The site on this SixA phosphatase family protein from Ignavibacterium sp. posed a problem of mixed chemistry. Built largely from loops, it placed aromatic and aliphatic side chains among charges of both signs, so a binder had to cover nonpolar surface while leaving polar groups with partners or access to water. The binder was a 115-residue nanobody, altered one swap at a time. All structures and outcomes here came from a structural model and, however plausible, remain untested predictions.

Target sequence: MRQLILVRHAKSSWDNPELNDFYRPLNKRGKRDAPFMANLLAEKNVIPELILASPAVRTKLTAIEFARKFGIAESEIIWNDKLYLASSAKLLKFIVDVDQKFKSIMLVGHNPGLTDLQNFLCNEEIDNIPTCGIVCMRTQKDWKSITAKDFELDFFEYPKKYFKKS

Starting nanobody: QVQLQESGGGLVQAGGSLRLSCAASGSVSGIESVTWYRQAPGKQREWVATMYVNGEIEYASSVEGRFTLSRDNAKNTVYLQMNSLKPEDTAVYYCNLWIRDERYWGQGTQVTVSS

This is the structural model for those sequences.
């Protein structure tokens, strides 16, 4: 059994319009949501063996909050520039090349690639993975053998389920 | 607040061409990506092509070499040029935008390819 956890970065700030997109940080809501959603996964006993993340500031800050809650050192997170704004096809190439020893991996990234990847791999479709949204899916196939509709949806969690009035 | 208007759909014979437009109006600062999807009756929505904020463009393998994305920044409009159309390209085509971490959909435009 293999577990794939997709996490879209937490809500980012648009306060500085001159800042390059790569460097946009989390806003106040994102800073609230990231540790909250990380704790939610820890309470579900859903802890990845490997974290792959885009190095953009908003995805980096999100991945660090998840790693901290899991007891994973920041130095153990795998950063790769090619994950920045990656399409679902590029994301899939990374996933199929994951070392087979890992049974559970987390990918912290961006839309549309994350939402499109989930809808390609999973037997259920999601219209939008919101910021700090988490999609957890399972398959009986090896990473190198995965293709369309090979995953079953385990759960889909996001901040608005828990903060509807804020 | 943000509205998308697709246009350029219609009926065309196999081998023909169409040019779809997706025009955005309203508060359109902070566009992260523009994506075209298509959906044929009774089928799942299929990704067609994406233009990213960094200028990169990707195409689905089923349309690569036949379809071309381009943009006109002055008009806030993205175009999908569709050449060498096949009956299997028949679908409703949807423009989709991510702006400031939110997703916006157009209403769709019908493309029908007949022989």
């Amino acid at each position: 059994m293999r577990q794939l956890i997709l996490v879209r970065h937490a809500k980012s700030s648009w306060d500085n319009p001159e800042l390059n997109d790569f460097y946009r940080p989390l806003n106040k809501r994102g800073k609230r949501d990231a540790p909250f959603m990380a704790n939610l996964l820890a309470e579900k006993n859903v802890i990845p063996e490997l974290i792959l993340a885009s190095p953009a500031v908003r995805t980096k800050l999100t991945a660090i909050e998840f790693a901290r809650k899991f007891g994973i050192a920041e130095s153990e997170i795998i950063w790769n520039d090619k994950l920045y704004l990656a399409s679902s096809a590029k994301l899939l190439k990374f996933i199929v090349d994951v070392d087979q020893k890992f049974k559970s991996i987390m990918l912290v990234g961006h839309n549309p690639g994350l939402t499109d990847l989930q809808n390609f791999l999973c037997n259920e479709e999601i219209d939008n993975i919101p910021t700090c949204g988490i999609v957890c899916m399972r398959t009986q196939k090896d990473w190198k053998s995965i293709t369309a509709k090979d995953f079953e949806l385990d759960f889909f969690e996001y901040p608005k389920k828990y903060f509807k009035k804020s | 607040q943000v509205q998308l208007q697709e246009s350029g759909g219609g009926l065309v014979q196999a081998g023909g061409s169409l040019r779809l437009s997706c025009a955005a109006s309203g508060s359109v600062s902070g566009i992260e990506s523009v994506t075209w999807y298509r959906q044929a009756p009774g089928k799942q929505r299929e990704w067609v092509a994406t233009m990213y904020v960094n200028g990169e463009i990707e195409y689905a393998s089923s349309v690569e070499g036949r379809f071309t994305l381009s943009r006109d920044n002055a008009k806030n409009t993205v175009y999908l040029q569709m050449n060498s159309l096949k009956p299997e390209d028949t679908a409703v085509y949807y423009c989709n935008l991510w702006i400031r971490d939110e997703r916006y959909w157009g209403q769709g435009t019908q493309v029908t390819v007949s022989s």

Residues were numbered sequentially along each chain, without an antibody scheme. At the start, the nanobody's CDR2 lay over the target's L85, S87 and P112, while CDR3 reached the target's R8, W14 and N111. The nanobody's E32, in CDR1, formed a salt bridge with the target's R24, and its framework Y37 hydrogen-bonded to the target's D116. Each swap was made in, and compared with, the running best, initially this design.

## Trial 1: V53R

V53R replaced a small, branched CDR2 side chain that rested against the target's D21. Predicted binding was weaker, and the starting design remained the running best. The variant could not be placed reliably on the target. Although arginine can pair with aspartate, its length may have been hard to accommodate here.

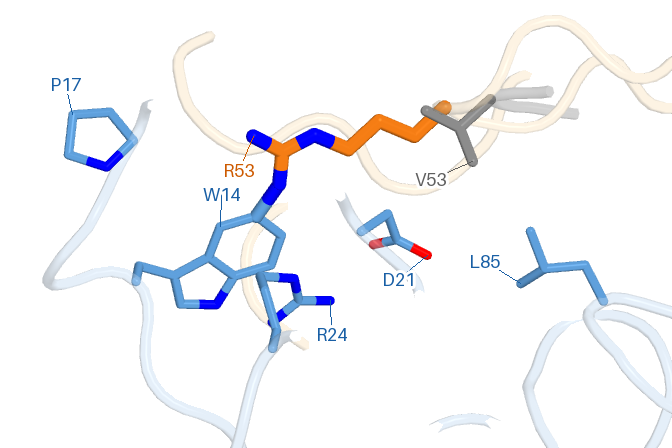
V53R near the target's W14, P17, D21, R24 and L85, with the old side chain gray, the new one orange and target residues blue. Here and below, any dashes link polar atoms that lie close in one sampled model; a bond that most other predictions lack is treated as absent in the text.

## Trial 2: I99R

I99R put a positive charge in CDR3, where the isoleucine had no consistent contact with the target. Predicted binding was essentially unchanged, and the swap was not kept. The arginine found no steady partner either, which fitted a position outside the contact surface.

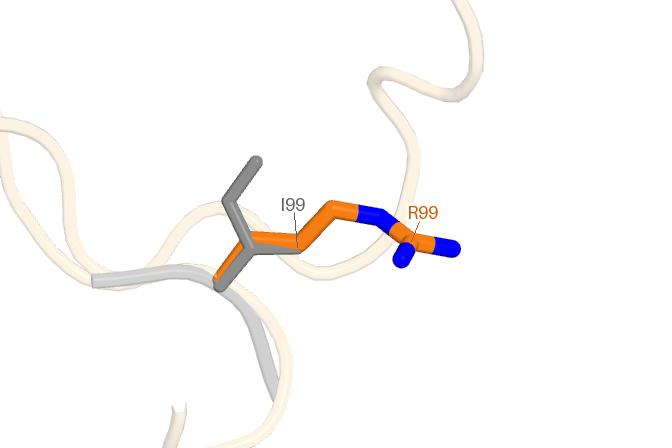
I99R, with no target residue close enough to be drawn.

## Trial 3: Y52F

Y52F removed the hydroxyl from a CDR2 ring that lay against the target's L85, S87 and P112. The swap was predicted to stabilize the complex and entered the running best. Phenylalanine retained those contacts and added the target's A86, while the nanobody's framework W47 settled against the target's A89. Burying a hydroxyl without a partner costs energy, so a plain ring probably suited this largely nonpolar patch better.

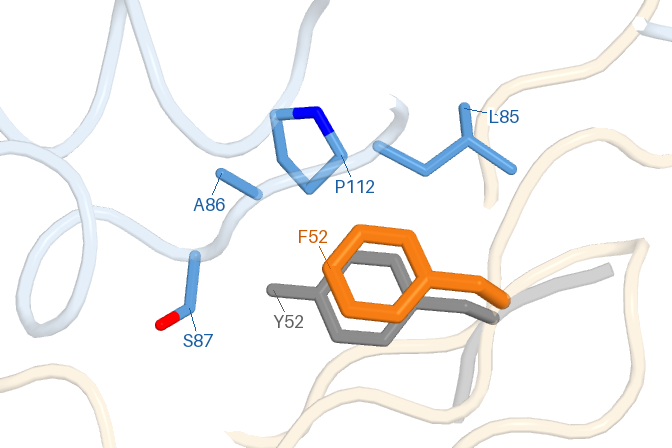
Y52F among the target's L85, A86, S87 and P112.

## Trial 4: W98K

W98K exchanged a CDR3 tryptophan, which covered the target's N111, P112 and N128, for a flexible cation. Predicted binding was far weaker, and tryptophan stayed. The model found no dependable pose for the variant. An indole offers a broad, rigid face to proline and to amide groups, and lysine presumably could not replace that support.

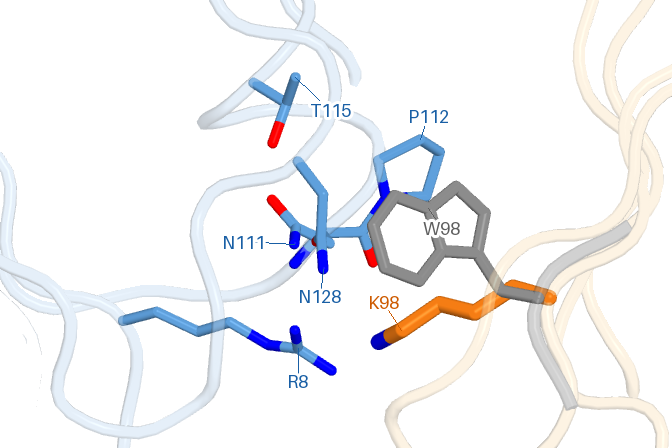
W98K, laid onto the earlier design's pose, with the target's R8, N111, P112, T115 and N128.

## Trial 5: R100P

R100P introduced a rigid residue into CDR3, in place of an arginine that leaned on the target's W14. The variant performed about equally in silico and was not adopted. Proline only grazed the target's R8, K11, W14 and T131. The nanobody's E32 switched its salt bridge from the target's R24 to R8, and the nanobody's T50 and V53 gained contacts while its S33 and W47 lost them. These changes may have roughly cancelled.

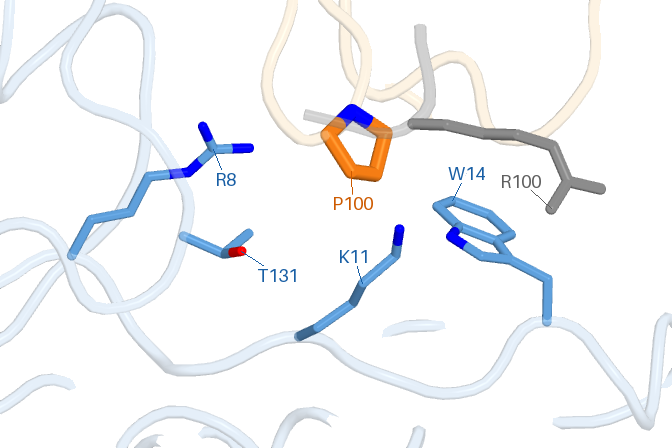
R100P, with the old binder laid onto the new pose, near the target's R8, K11, W14 and T131.

## Trial 6: D101G

D101G removed a CDR3 carboxylate that formed salt bridges with the target's R8 and K11 and touched its T131. The swap was expected to hurt and was discarded. Glycine kept only a backbone hydrogen bond to R8, and the nanobody's E32 lost its bridge to the target's R24. This basic patch apparently favored a compensating negative charge.

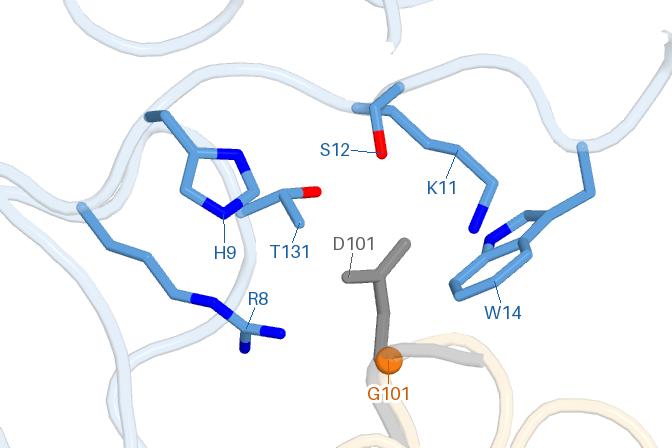
D101G with the target's R8, H9, K11, S12, W14 and T131.

## Trial 7: G30Q

G30Q added a polar side chain to CDR1, where glycine just brushed the target's W14. Predicted binding stayed about level, so glycine remained. Glutamine lay against W14, and the nanobody's D101 gained a hydrogen bond to the same tryptophan. The extra contact may have been too exposed to contribute much.

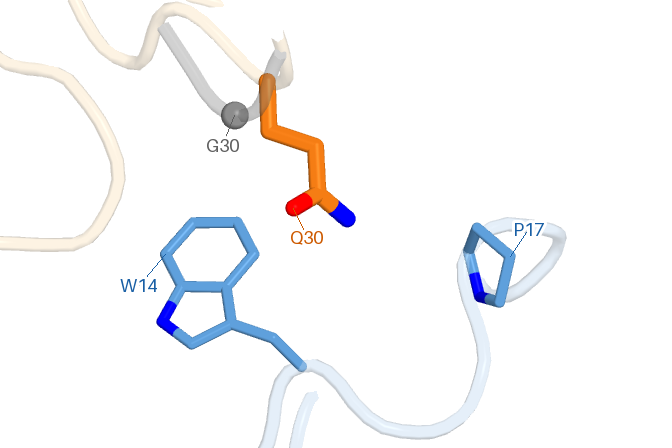
G30Q beside the target's W14 and P17.

## Trial 8: I99R

I99R was tried again, now alongside F52, with the CDR3 isoleucine still lacking a steady target contact. The variant outperformed the running best in silico and replaced it. Arginine again had no lasting partner, and the nanobody's S33 lost contact with the target's P112. The contacts did not explain the gain, and the neutral result of trial 2 argued against a general preference for arginine here.

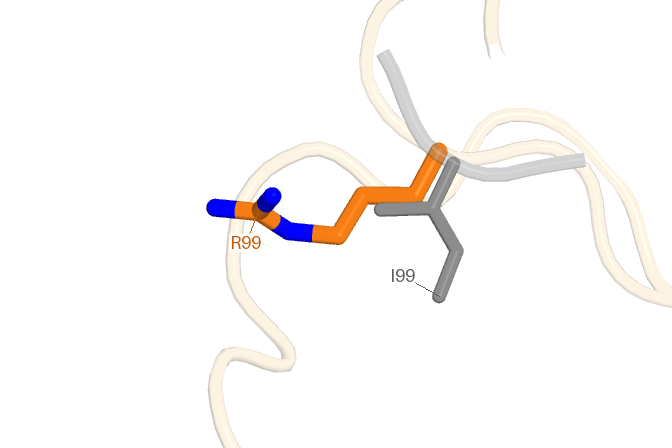
I99R, with no target residue within drawing range.

## Trial 9: T50R

T50R lengthened a CDR2 side chain that made only glancing contact with the target's P112. It was predicted to destabilize the complex and was dropped. Arginine pressed against P112 and formed a salt bridge with the target's D116, but the nanobody's W47 and E58 lost their packing against the target's A89 and S87, respectively. The new ion pair probably cost more in disturbed neighbors than it returned.

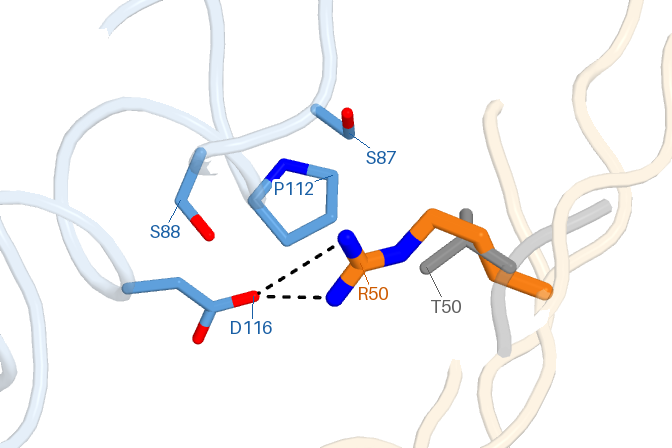
T50R with the target's S87, S88, P112 and D116.

## Trial 10: F52L

F52L substituted an aliphatic side chain for the CDR2 ring, which at this stage contacted the target's L85 and S87. Predicted binding was sharply reduced, and phenylalanine was retained. Leucine reached only L85, although the nanobody's S33 regained the target's P112. Together with trial 3, this suggested that hydrophobicity alone was insufficient and that the patch needed the size and flatness of a ring.

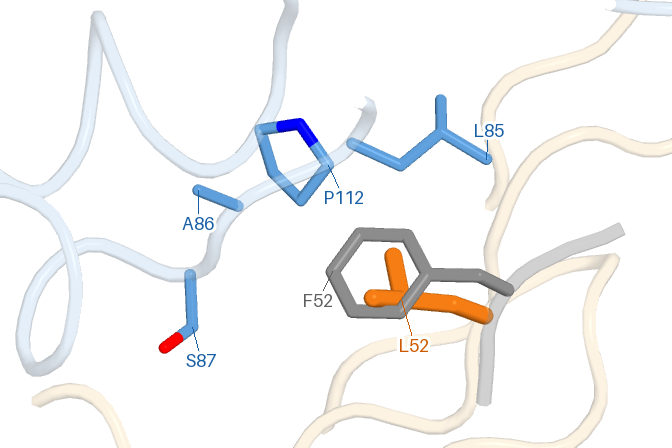
F52L among the target's L85, A86, S87 and P112.

## Trial 11: G30R

G30R placed a long, charged side chain at the CDR1 glycine that skimmed the target's W14. Predicted binding was about the same, and the running best stood. Arginine lay on W14 and hydrogen-bonded to the backbone of the target's P17, and the nanobody's D101 again bonded to W14. Repulsion from the target's nearby R24 may have offset these gains, but glutamine had also been neutral, so the position more likely just mattered little.

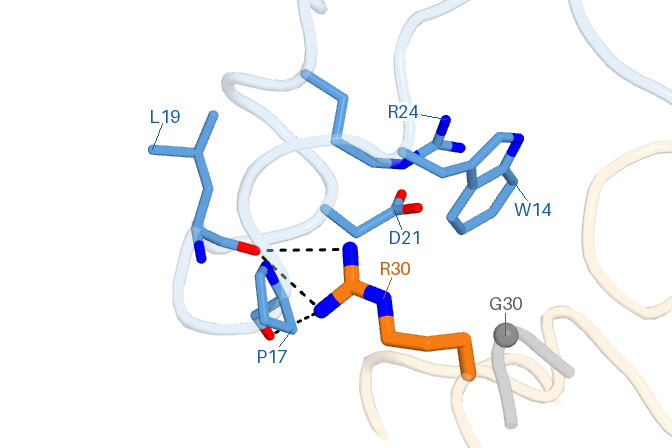
G30R near the target's W14, P17, L19, D21 and R24.

## Trial 12: N54R

N54R enlarged a CDR2 residue that sat against the target's L85. The variant underperformed badly in silico and was set aside. Arginine contacted the target's Y84 instead. The nanobody's Q44 gained contact with the target's E125, but its V53, E58 and D101 lost interactions with the target's D21, S87 and K11, respectively. Such scattered losses suggested that the bulky side chain had unsettled the wider fit.

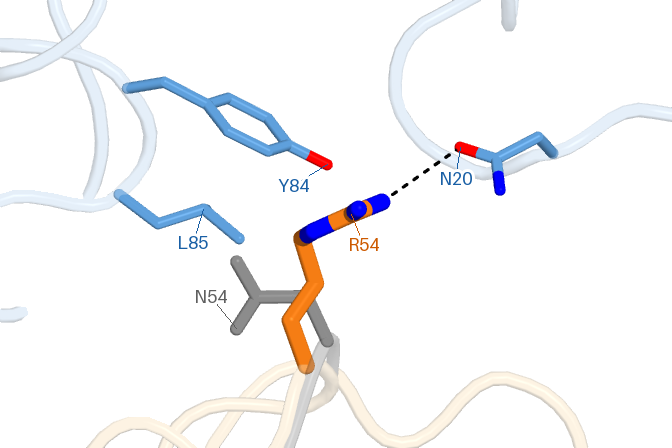
N54R with the target's N20, Y84 and L85.

## Trial 13: R103G

R103G removed a CDR3 side chain that hydrogen-bonded to the backbone of the target's D127. The swap was predicted to destabilize the complex severely, so arginine stayed. Glycine made no steady contact, and the nanobody adopted a different pose. The hydrogen bond may have anchored the orientation, although glycine could also have loosened the loop.

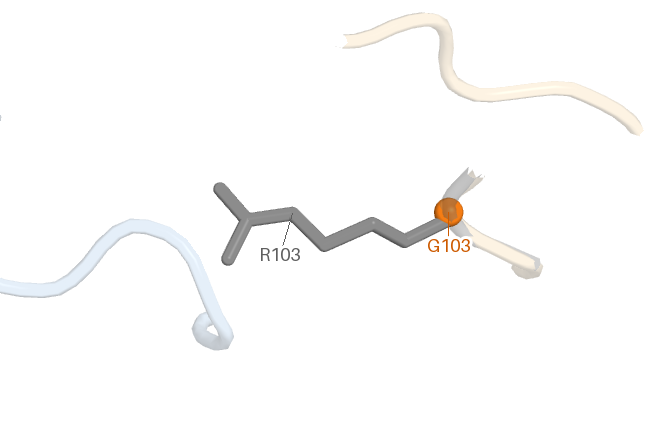
R103G, with the old binder laid onto the new pose and no target residue close enough to be drawn.

## Trial 14: E56S

E56S shortened and neutralized a CDR2 glutamate that had begun in a salt bridge with the target's K90 but now scarcely reached it. Predicted binding was improved, and the swap joined the running best. Serine lightly touched the target's L85. The nanobody's F52 regained the target's A86, and its E58 added a hydrogen bond to the backbone of the target's S87. Removing a poorly paired charge may have let these neighbors seat more closely.

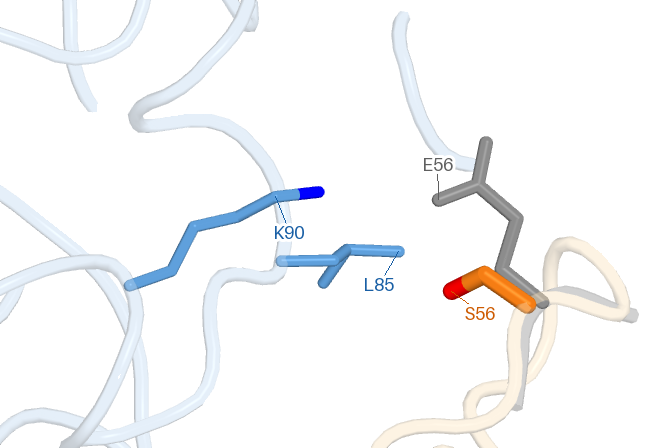
E56S with the target's L85 and K90.

## Trial 15: V53R

V53R was repeated in the updated CDR2, where valine still rested on the target's D21. Predicted binding was much weaker, and valine was kept. Arginine formed a salt bridge with D21 and touched the target's W14, while the nanobody's W47 lost the target's A89. As in trial 1, the long side chain seemed to fit poorly, and charge pairing did not compensate.

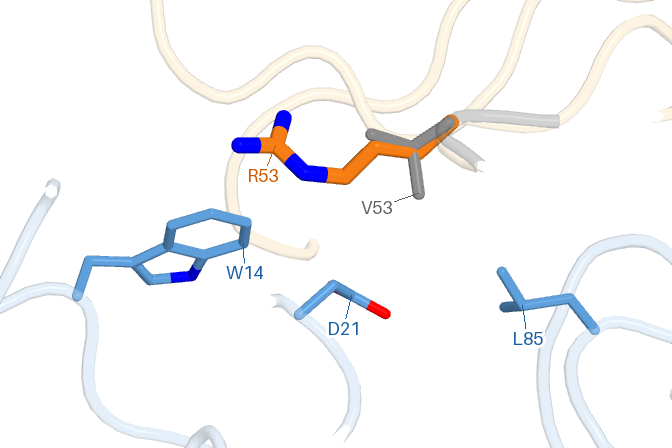
V53R with the target's W14, D21 and L85.

## Trial 16: R100P

R100P again removed the CDR3 arginine lying against the target's W14. In this background it was expected to hurt and was not carried forward. Proline made a backbone hydrogen bond to the target's R8, and the nanobody's E32 again left the target's R24 for R8. The nanobody's T50 and N54 gained interactions, but its W47 lost the target's A89 and its Q44 lost a hydrogen bond to the target's E125. A rearrangement tolerated in trial 5 may have cost more once other contacts had developed.

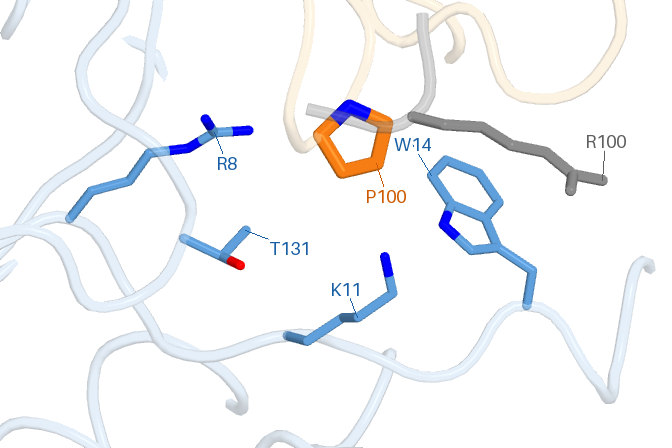
R100P, with the old binder laid onto the new pose, beside the target's R8, K11, W14 and T131.

## What the site favored

The best design overall carried Y52F+E56S+I99R. It far outperformed the start in silico, and its interface was predicted with confidence.

Final nanobody: QVQLQESGGGLVQAGGSLRLSCAASGSVSGIESVTWYRQAPGKQREWVATMFVNGSIEYASSVEGRFTLSRDNAKNTVYLQMNSLKPEDTAVYYCNLWRRDERYWGQGTQVTVSS

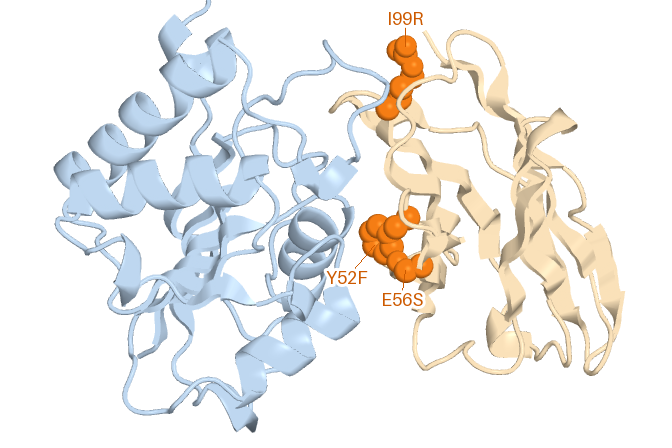
The final complex, with the target pale blue, the binder pale orange and side chains that differ from the start as orange spheres.

The predictions favored an interface carried by aromatic rings and well-placed polar side chains. The nanobody needed phenylalanine at 52 over the target's L85, A86 and P112, and tryptophan at 98 against the target's N111, P112 and N128. An acid at 101 answered the target's R8 and K11, and arginine at 103 held the backbone of the target's D127. The nanobody's E32, Y37, Q44, W47 and E58 supplied further contacts but were never varied.

Around this core, the predictions favored compact residues at binder positions 50, 53 and 54, and serine over glutamate at 56. Position 30 was tolerant, arginine was safer than proline at 100, and the benefit of arginine at 99 was inconsistent and unexplained. The swaps to avoid were those that stripped away a core ring or polar anchor, and those that put arginine into CDR2, where even a new salt bridge came with weaker predicted binding.